# A nanobody against a Sedlin-family protein

The target was the Sedlin N-terminal conserved region-containing protein of Hexamita inflata, possibly just one domain of it.

Target sequence: MSAQVAILSKYETFIFSAQYNNKGQPETIDPMSQLFFYSLLDEIYIKINKQKTEEVSDYLLLNFAQNNGQKIHCYLTFSQNIMFLSISEDISVSDDLIRQFFFNFHKIYSIELLNPFYRDGAPVASEALLSDVSGIIMPIVGK

Starting nanobody, numbered sequentially rather than by an antibody scheme: DVQLVESGGGLVQPGGSLRLSCAASESLDSFRTVAWYRQGPGEQRELVAVIVRETKTIYADSVKGRFTISRDNAKNMVYLLMSNLRPEDTAVYYCNRGVSKPWGQGTQVTVSS

Modelled complex:
């Protein structure tokens, strides 16, 4: 397992969860992943509130936690959703690539919101979303 | 500096019950999450249960249906009620609100005949 990706809604329900191998292919999700991401919520809000005024870093936490050889990053969106990226520590990734991942991930997610049948906070179980995220995780895990 | 102190561990027979306590040095009203972890002999620390705000609870599959996490904001306490205990539940149990803060001493639970 090389990467985990998730979106936690402002209602504290998971909209999306996925796990990818080192080829960027989806694989079976570790059921403990959601439990771990929930355990980080207090730390996330404390760190965001304590950050100095820097435009990008006010909403982005890079490598703010570690679990089982994974480095954890997150992005708090303007709409108050939390996007998680967990990457194997064996993978060397620049901060710029992680920022680009969250930018692209937010764009992909925003397109899903254009679906007129989507209800705010509901899970998105879409092969298209899973495939689109595979495409943006490849530059990170395929090294 | 907020401190969380674990207590309530002990020796119990298989099938028995224990209630662990986690005392906070400050008001729990400011805590979004509290979690219980455990570490068995020679094992890595693992997440057992999380309570988010006052009522949302999530459990590891290994304890689901047997353990209950709860909180009492008036007493500044978080509890882990453990029922139908098994030898595999033997561990030092810890409570924490994240992973970046120092861990407490924990409380030992031993399930043995």
């Amino acid at each position: 397992m090389s990467a985990q990706v998730a979106i936690l809604s402002k209602y504290e329900t998971f909209i999306f969860s996925a796990q990818y191998n080192n080829k960027g292919q989806p694989e079976t999700i570790d059921p403990m992943s959601q439990l771990f991401f929930y355990s980080l919520l207090d730390e996330i809000y404390i760190k965001i509130n304590k950050q100095k005024t820097e435009e990008v870093s006010d909403y982005l936490l890079l490598n703010f936690a570690q679990n089982n050889g994974q480095k954890i990053h997150c992005y708090l969106t303007f709409s108050q959703n939390i996007m998680f990226l967990s990457i194997s520590e064996d993978i060397s990734v620049s901060d710029d690539l992680i920022r680009q991942f969250f930018f692209n991930f937010h764009k992909i997610y925003s397109i899903e919101l254009l679906n007129p049948f989507y209800r705010d906070g509901a899970p998105v179980a879409s092969e298209a979303l899973l495939s689109d995220v595979s495409g943006i995780i490849m530059p990170i895990v395929g090294k | 500096d907020v401190q969380l102190v674990e207590s309530g561990g002990g020796l119990v027979q298989p099938g028995g019950s224990l209630r662990l306590s986690c005392a906070a040095s400050e008001s729990l009203d400011s805590f979004r999450t509290v979690a219980w972890y455990r570490q068995g002999p020679g094992e890595q620390r693992e997440l057992v249960a999380v309570i988010v705000r006052e009522t949302k609870t999530i459990y590891a599959d290994s304890v689901k249906g047997r353990f209950t996490i709860s909180r009492d904001n008036a007493k500044n306490m978080v509890y882990l009620l453990m029922s139908n205990l098994r030898p595999e539940d033997t561990a030092v149990y810890y409570c924490n609100r994240g992973v970046s803060k120092p861990w407490g001493q924990g409380t030992q639970v031993t399930v043995s005949s």

All structures and effects on binding below were computed, not measured.

## CDR2 and CDR3 beside the target's glutamates

The first mutant changed R to W at position 53 in CDR2 and S to R at position 100 in CDR3. The binder's R53 had formed a salt bridge with target E12, and its S100 a hydrogen bond with target E43. The mutant ranked far worse than the start. Both new side chains only grazed the target, and binder V99 lost its backbone hydrogen bond to E43. Polar contacts had disappeared at two sites, so neither mutation could be blamed alone.

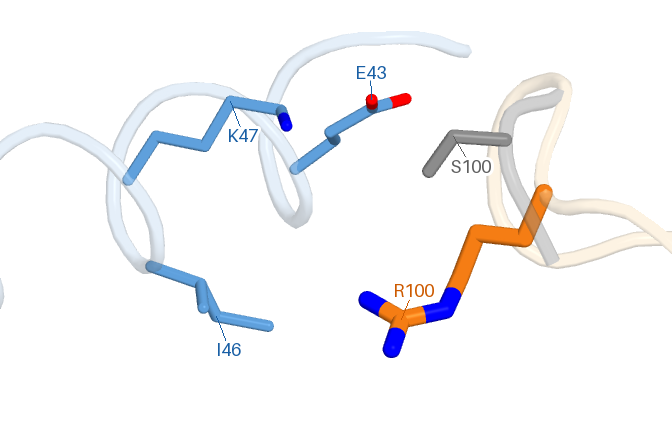
S to R at position 100 near target E43, I46 and K47, with the old side chain gray, the new one orange and target residues blue. Here and below, any dashes link polar atoms that lie close in one sampled model; a bond that most other predictions lack is treated as absent in the text.

Next came S to G at position 100 alone, removing the hydroxyl that bonded to target E43. This was predicted to diminish binding. Glycine hardly reached E43, and V99 again lost its backbone bond, suggesting that serine also helped position its neighbor.

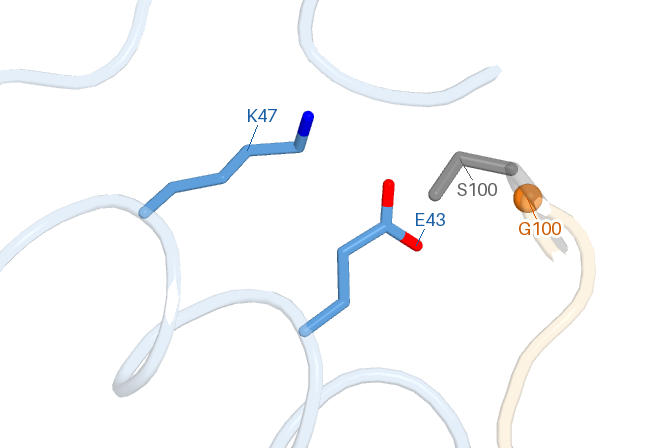
S to G at position 100, with target E43 and K47.

## CDR1 and CDR2 along the target helix

In CDR1, F to L at position 31 was paired with R to T at position 32. F31 had only brushed target D42, whereas R32 had made a salt bridge with E12, lain against L41, D42 and Y45, and hydrogen-bonded to D42 through its backbone. The pair was predicted to boost binding and became the best design so far. L31 remained peripheral, while T32 kept the backbone bond and the contacts with D42 and Y45. The salt bridge was apparently dispensable, although the contacts did not explain the gain.

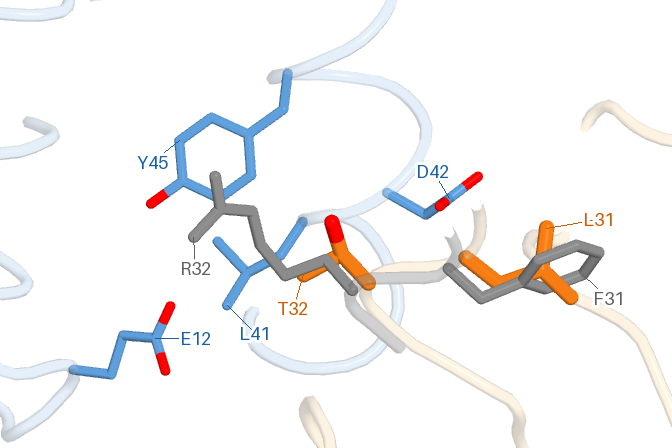
R to T at position 32 and F to L at position 31, with target E12, L41, D42 and Y45.

On that new background, a mutant combined L to F at position 31, K to T at position 56 and I to V at position 58. L31 had skimmed target D42, K56 had touched E12 and Y38 and bonded to the E12 backbone, and I58 had rested on L35 and Y38. The result was a predicted loss. F31 and V58 kept the same partners, but T56 touched only Y38. Losing lysine's reach to E12 was one plausible cause among the three changes.

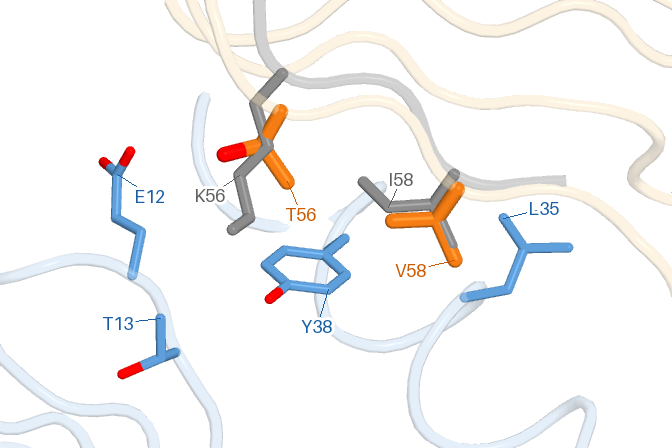
K to T at position 56 and I to V at position 58, with target E12, T13, L35 and Y38.

The mutation Y to L at position 59 replaced a CDR2 residue in marginal contact with target L35. It ranked about level with the best design so far and was not kept. Leucine was just as marginal, so the aromatic ring seemed to contribute little.

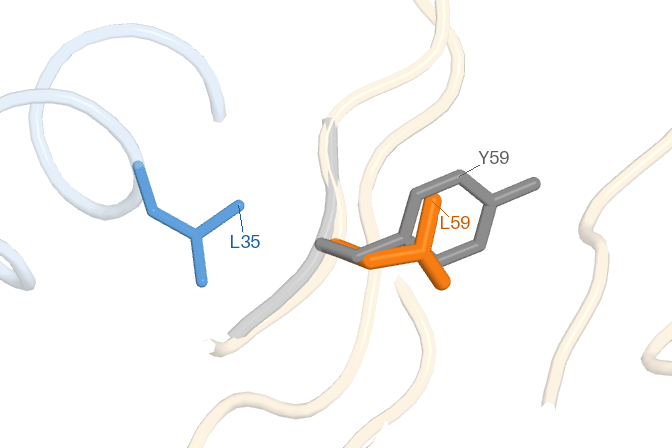
Y to L at position 59, with target L35.

Y to I at position 59 replaced the same tyrosine at the fringe of target L35. Predicted binding was essentially unchanged, and tyrosine stayed. Isoleucine also made only glancing contact, consistent with a position outside the core of the interface.

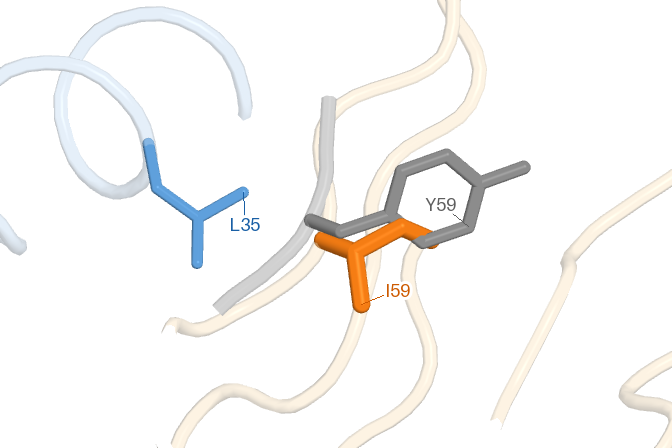
Y to I at position 59, with target L35.

Back in CDR1, T to S at position 33 removed a methyl group from a residue that had leaned on target L41. This mutant was expected to be a stronger binder and was carried forward. S33 hydrogen-bonded to the backbone of target D42, while binder V52 picked up a contact with L41. The smaller side chain probably let the hydroxyl settle closer to the helix backbone.

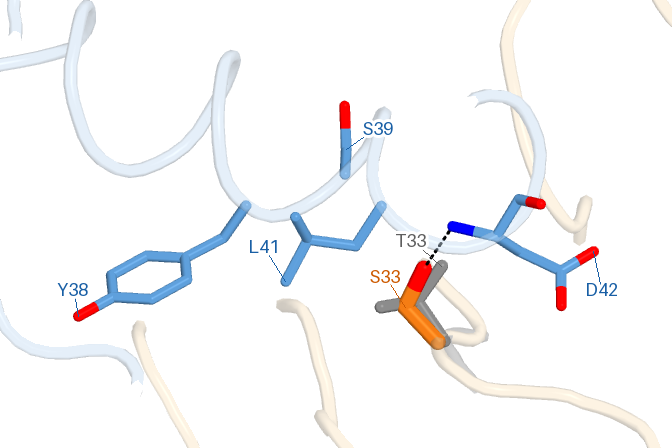
T to S at position 33, with target Y38, S39, L41 and D42.

I to L at position 58 reshaped the side chain lying over target L35 and Y38. The ranking hardly moved, and the mutation was set aside. Leucine covered the same two residues, suggesting that either isomer suited this hydrophobic patch. A new hydrogen bond from binder S100 to the backbone of target F64 brought no evident benefit.

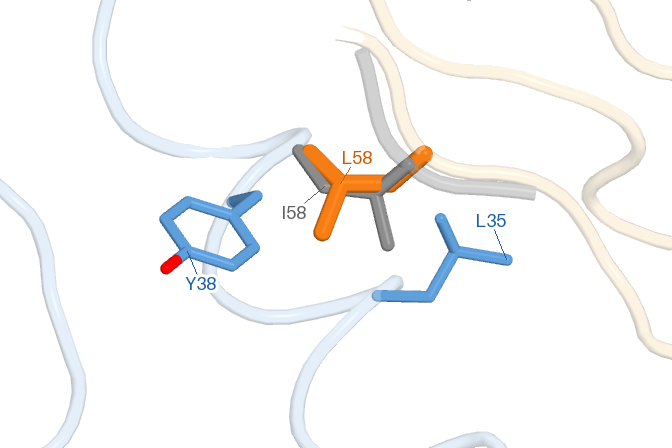
I to L at position 58, with target L35 and Y38.

## Loop positions around target Y38 to E43

S to A at position 30 was tried with G to L at position 98. Binder S30 had lightly touched target D42, and G98 had done the same with S39 and E43. The mutant was predicted to bind far worse. It could not be placed reliably on the target, so no new contacts could be read. Leucine may have crowded the helix or distorted a CDR3 turn that needed glycine, but the mutations were not separated.

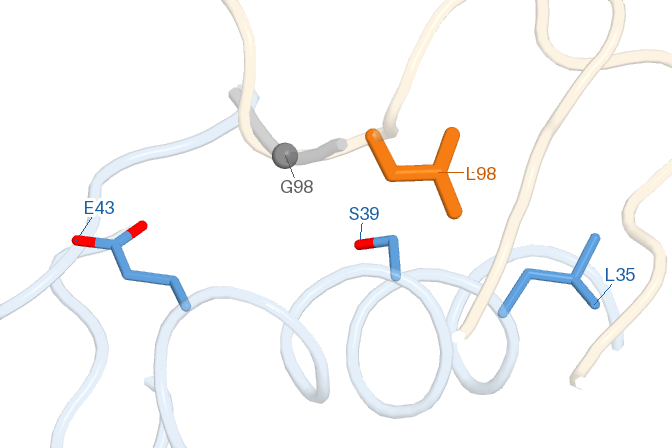
G to L at position 98, with target L35, S39 and E43.

Another mutant brought together L to I at position 28, T to V at position 32 and I to L at position 58. L28 had no consistent target contact. T32 by then lay against target L41, D42 and Y45 and kept its backbone bond to D42, while I58 covered L35 and Y38. The combination gave a predicted gain and became the best design so far. Each position kept its contact pattern, but binder S33 added a bond to the Y38 backbone, S100 added one to the F64 backbone, and V52 left L41. Valine plausibly suited the nonpolar surfaces of L41 and Y45 better than threonine. L58 alone had been neutral, but the credit could not be assigned to any one mutation.

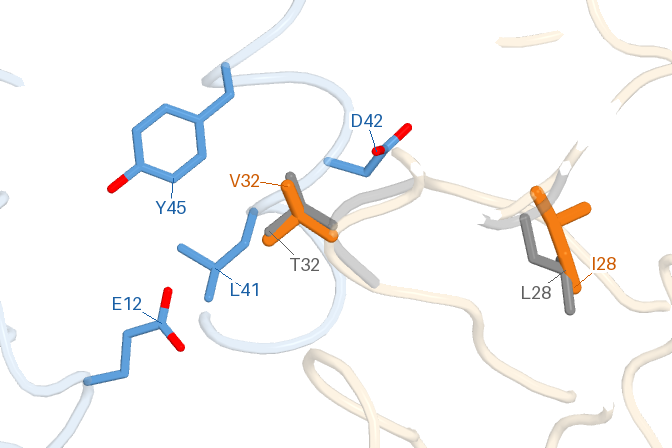
T to V at position 32 and L to I at position 28, with target E12, L41, D42 and Y45.

V to A at position 52 shortened a CDR2 side chain resting on target Y38. The mutant was expected to be a much weaker binder. Alanine still touched Y38, but binder S33 lost its bond to that residue's backbone, and S100 lost its bonds to target K47 and F64. Valine's bulk may therefore have helped seat the whole nanobody.

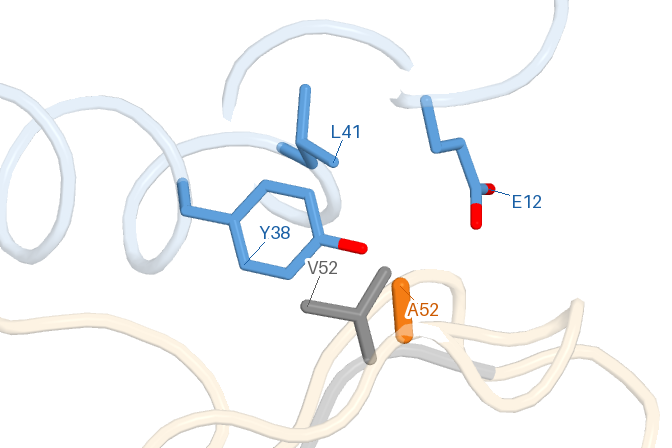
V to A at position 52, with target E12, Y38 and L41.

The next mutant carried S to T at position 33, V to G at position 52 and S to E at position 100. S33 had bonded to the backbones of target Y38 and D42, V52 had touched Y38, and S100 had bonded to E43, K47 and the F64 backbone. It ranked worse. T33 kept only the D42 bond, and G52 traded packing for a backbone bond to Y38. E100 lost serine's side-chain bonds and set a negative charge beside target E43. Repulsion probably contributed, though other changes at all three positions had already pointed to a preference for the residues replaced.

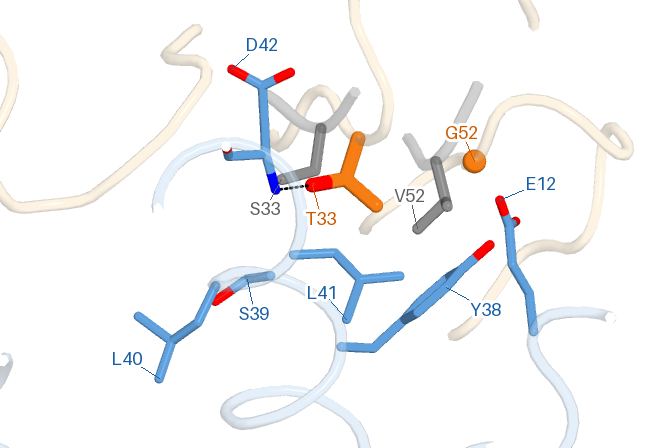
S to T at position 33 and V to G at position 52, with target E12 and Y38 through D42.

## The hydrophobic patch at target L35 and Y38

L to W at position 58 put a large ring where leucine had covered target L35 and Y38. A large predicted loss followed. Tryptophan contacted target M32 and L35 instead, binder S33 lost both bonds to the helix backbone, and framework L47 left L35. The ring was probably too large and displaced the binder.

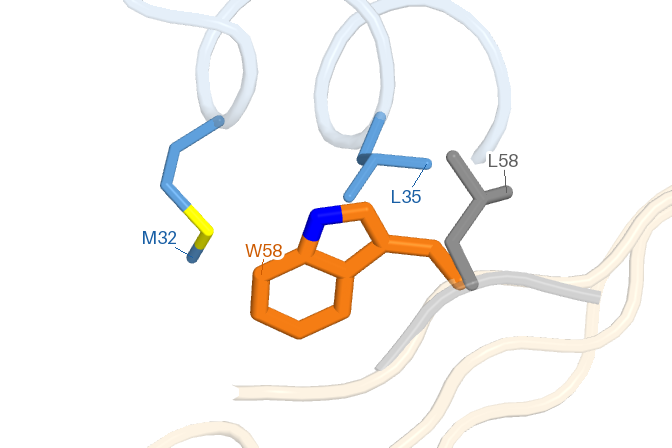
L to W at position 58, with target M32 and L35 and the old binder laid onto the new pose.

V to T at position 50 came with Y to R at position 59 and S to V at position 100. V50 had spanned target L35, Y38 and S39, Y59 had grazed L35, and S100 had held its hydrogen bonds to E43, K47 and F64. Together they were predicted to diminish binding sharply. T50 lost L35, R59 stayed peripheral, and V100 touched E43 without bonding to it. New bonds from binder S33 and G98 to target S39 did not compensate. Adding a hydroxyl at a hydrophobic site and removing one from a polar site could both have been costly.

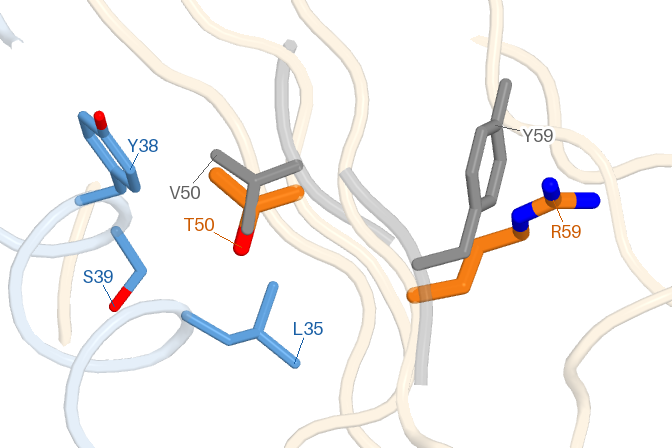
V to T at position 50 and Y to R at position 59, with target L35, Y38 and S39.

## The acidic residues E12 and D42 of the target

One mutant joined L to I at position 31, V to T at position 32 and R to G at position 53. L31 had brushed target D42, V32 had lain against L41, D42 and Y45, and R53 had formed its salt bridge with E12. This design was predicted to bind worse. I31 sat more closely against D42 and T32 kept valine's contacts, but G53 made no lasting contact. The missing salt bridge was a likely cause, although the return to threonine may also have mattered.

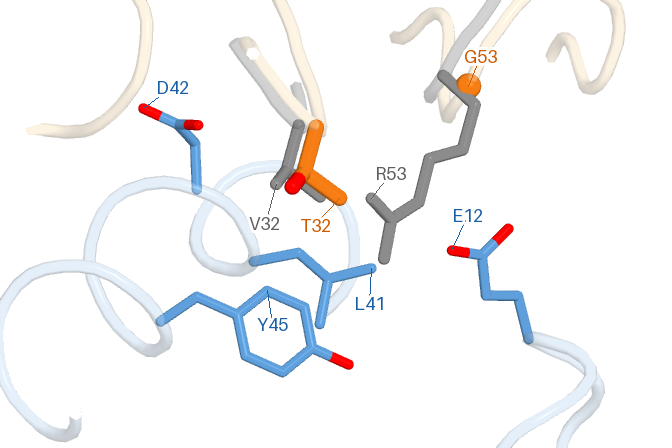
V to T at position 32 and R to G at position 53, with target E12, L41, D42 and Y45.

L to I at position 31 was also combined with R to I at position 97. L31 had made slight contact with target D42, while R97 in CDR3 had lain against it in a salt bridge. The mutant ranked far worse. Both isoleucines only skimmed D42, and binder S100 lost its bonds to target K47 and F64. Leaving D42 without its positive partner was the likeliest explanation, though I31 was never tested alone.

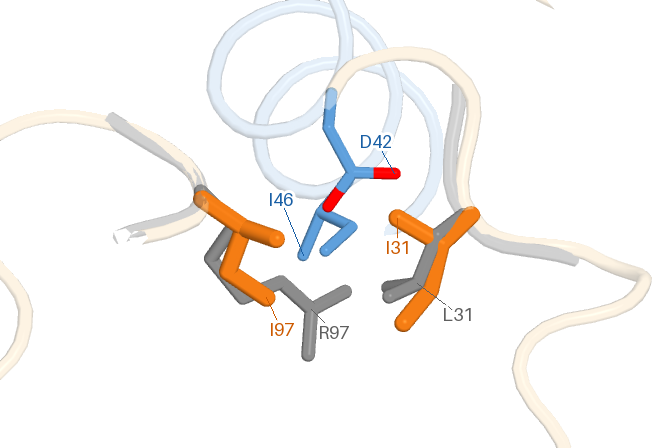
R to I at position 97 and L to I at position 31, with target D42 and I46.

## What the target asks of a binder

The best design overall carried I28, L31, V32, S33 and L58. It ranked far better than the start, and its interface was predicted with confidence.

Final sequence: DVQLVESGGGLVQPGGSLRLSCAASESIDSLVSVAWYRQGPGEQRELVAVIVRETKTLYADSVKGRFTISRDNAKNMVYLLMSNLRPEDTAVYYCNRGVSKPWGQGTQVTVSS

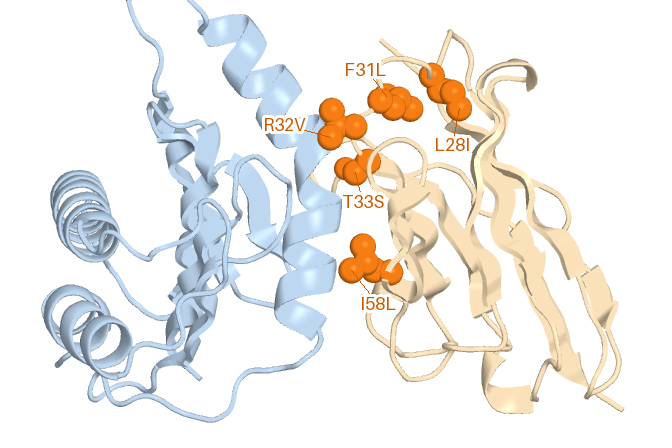
The final complex, with the target pale blue, the binder pale orange and side chains that differ from the start as orange spheres.

The predictions favored medium-sized aliphatic side chains along the target helix: V50, V52 and leucine or isoleucine at position 58 over target L35 and Y38, and V32 against target L41 and Y45. Framework L47 and A60, never varied, extended this surface to target M32. Serine was preferred at position 33, where it bonded to the helix backbone, and at position 100, where it reached target E43, K47 and F64. Position 59 tolerated leucine or isoleucine.

The favored designs also kept R53 opposite target E12, R97 opposite target D42, K56 beside target Y38 and glycine at position 98, although these were only changed alongside other mutations. The predictions argued against shrinking V52, placing tryptophan at position 58 or removing the hydroxyl at position 100, and more tentatively against a negative charge beside target E43.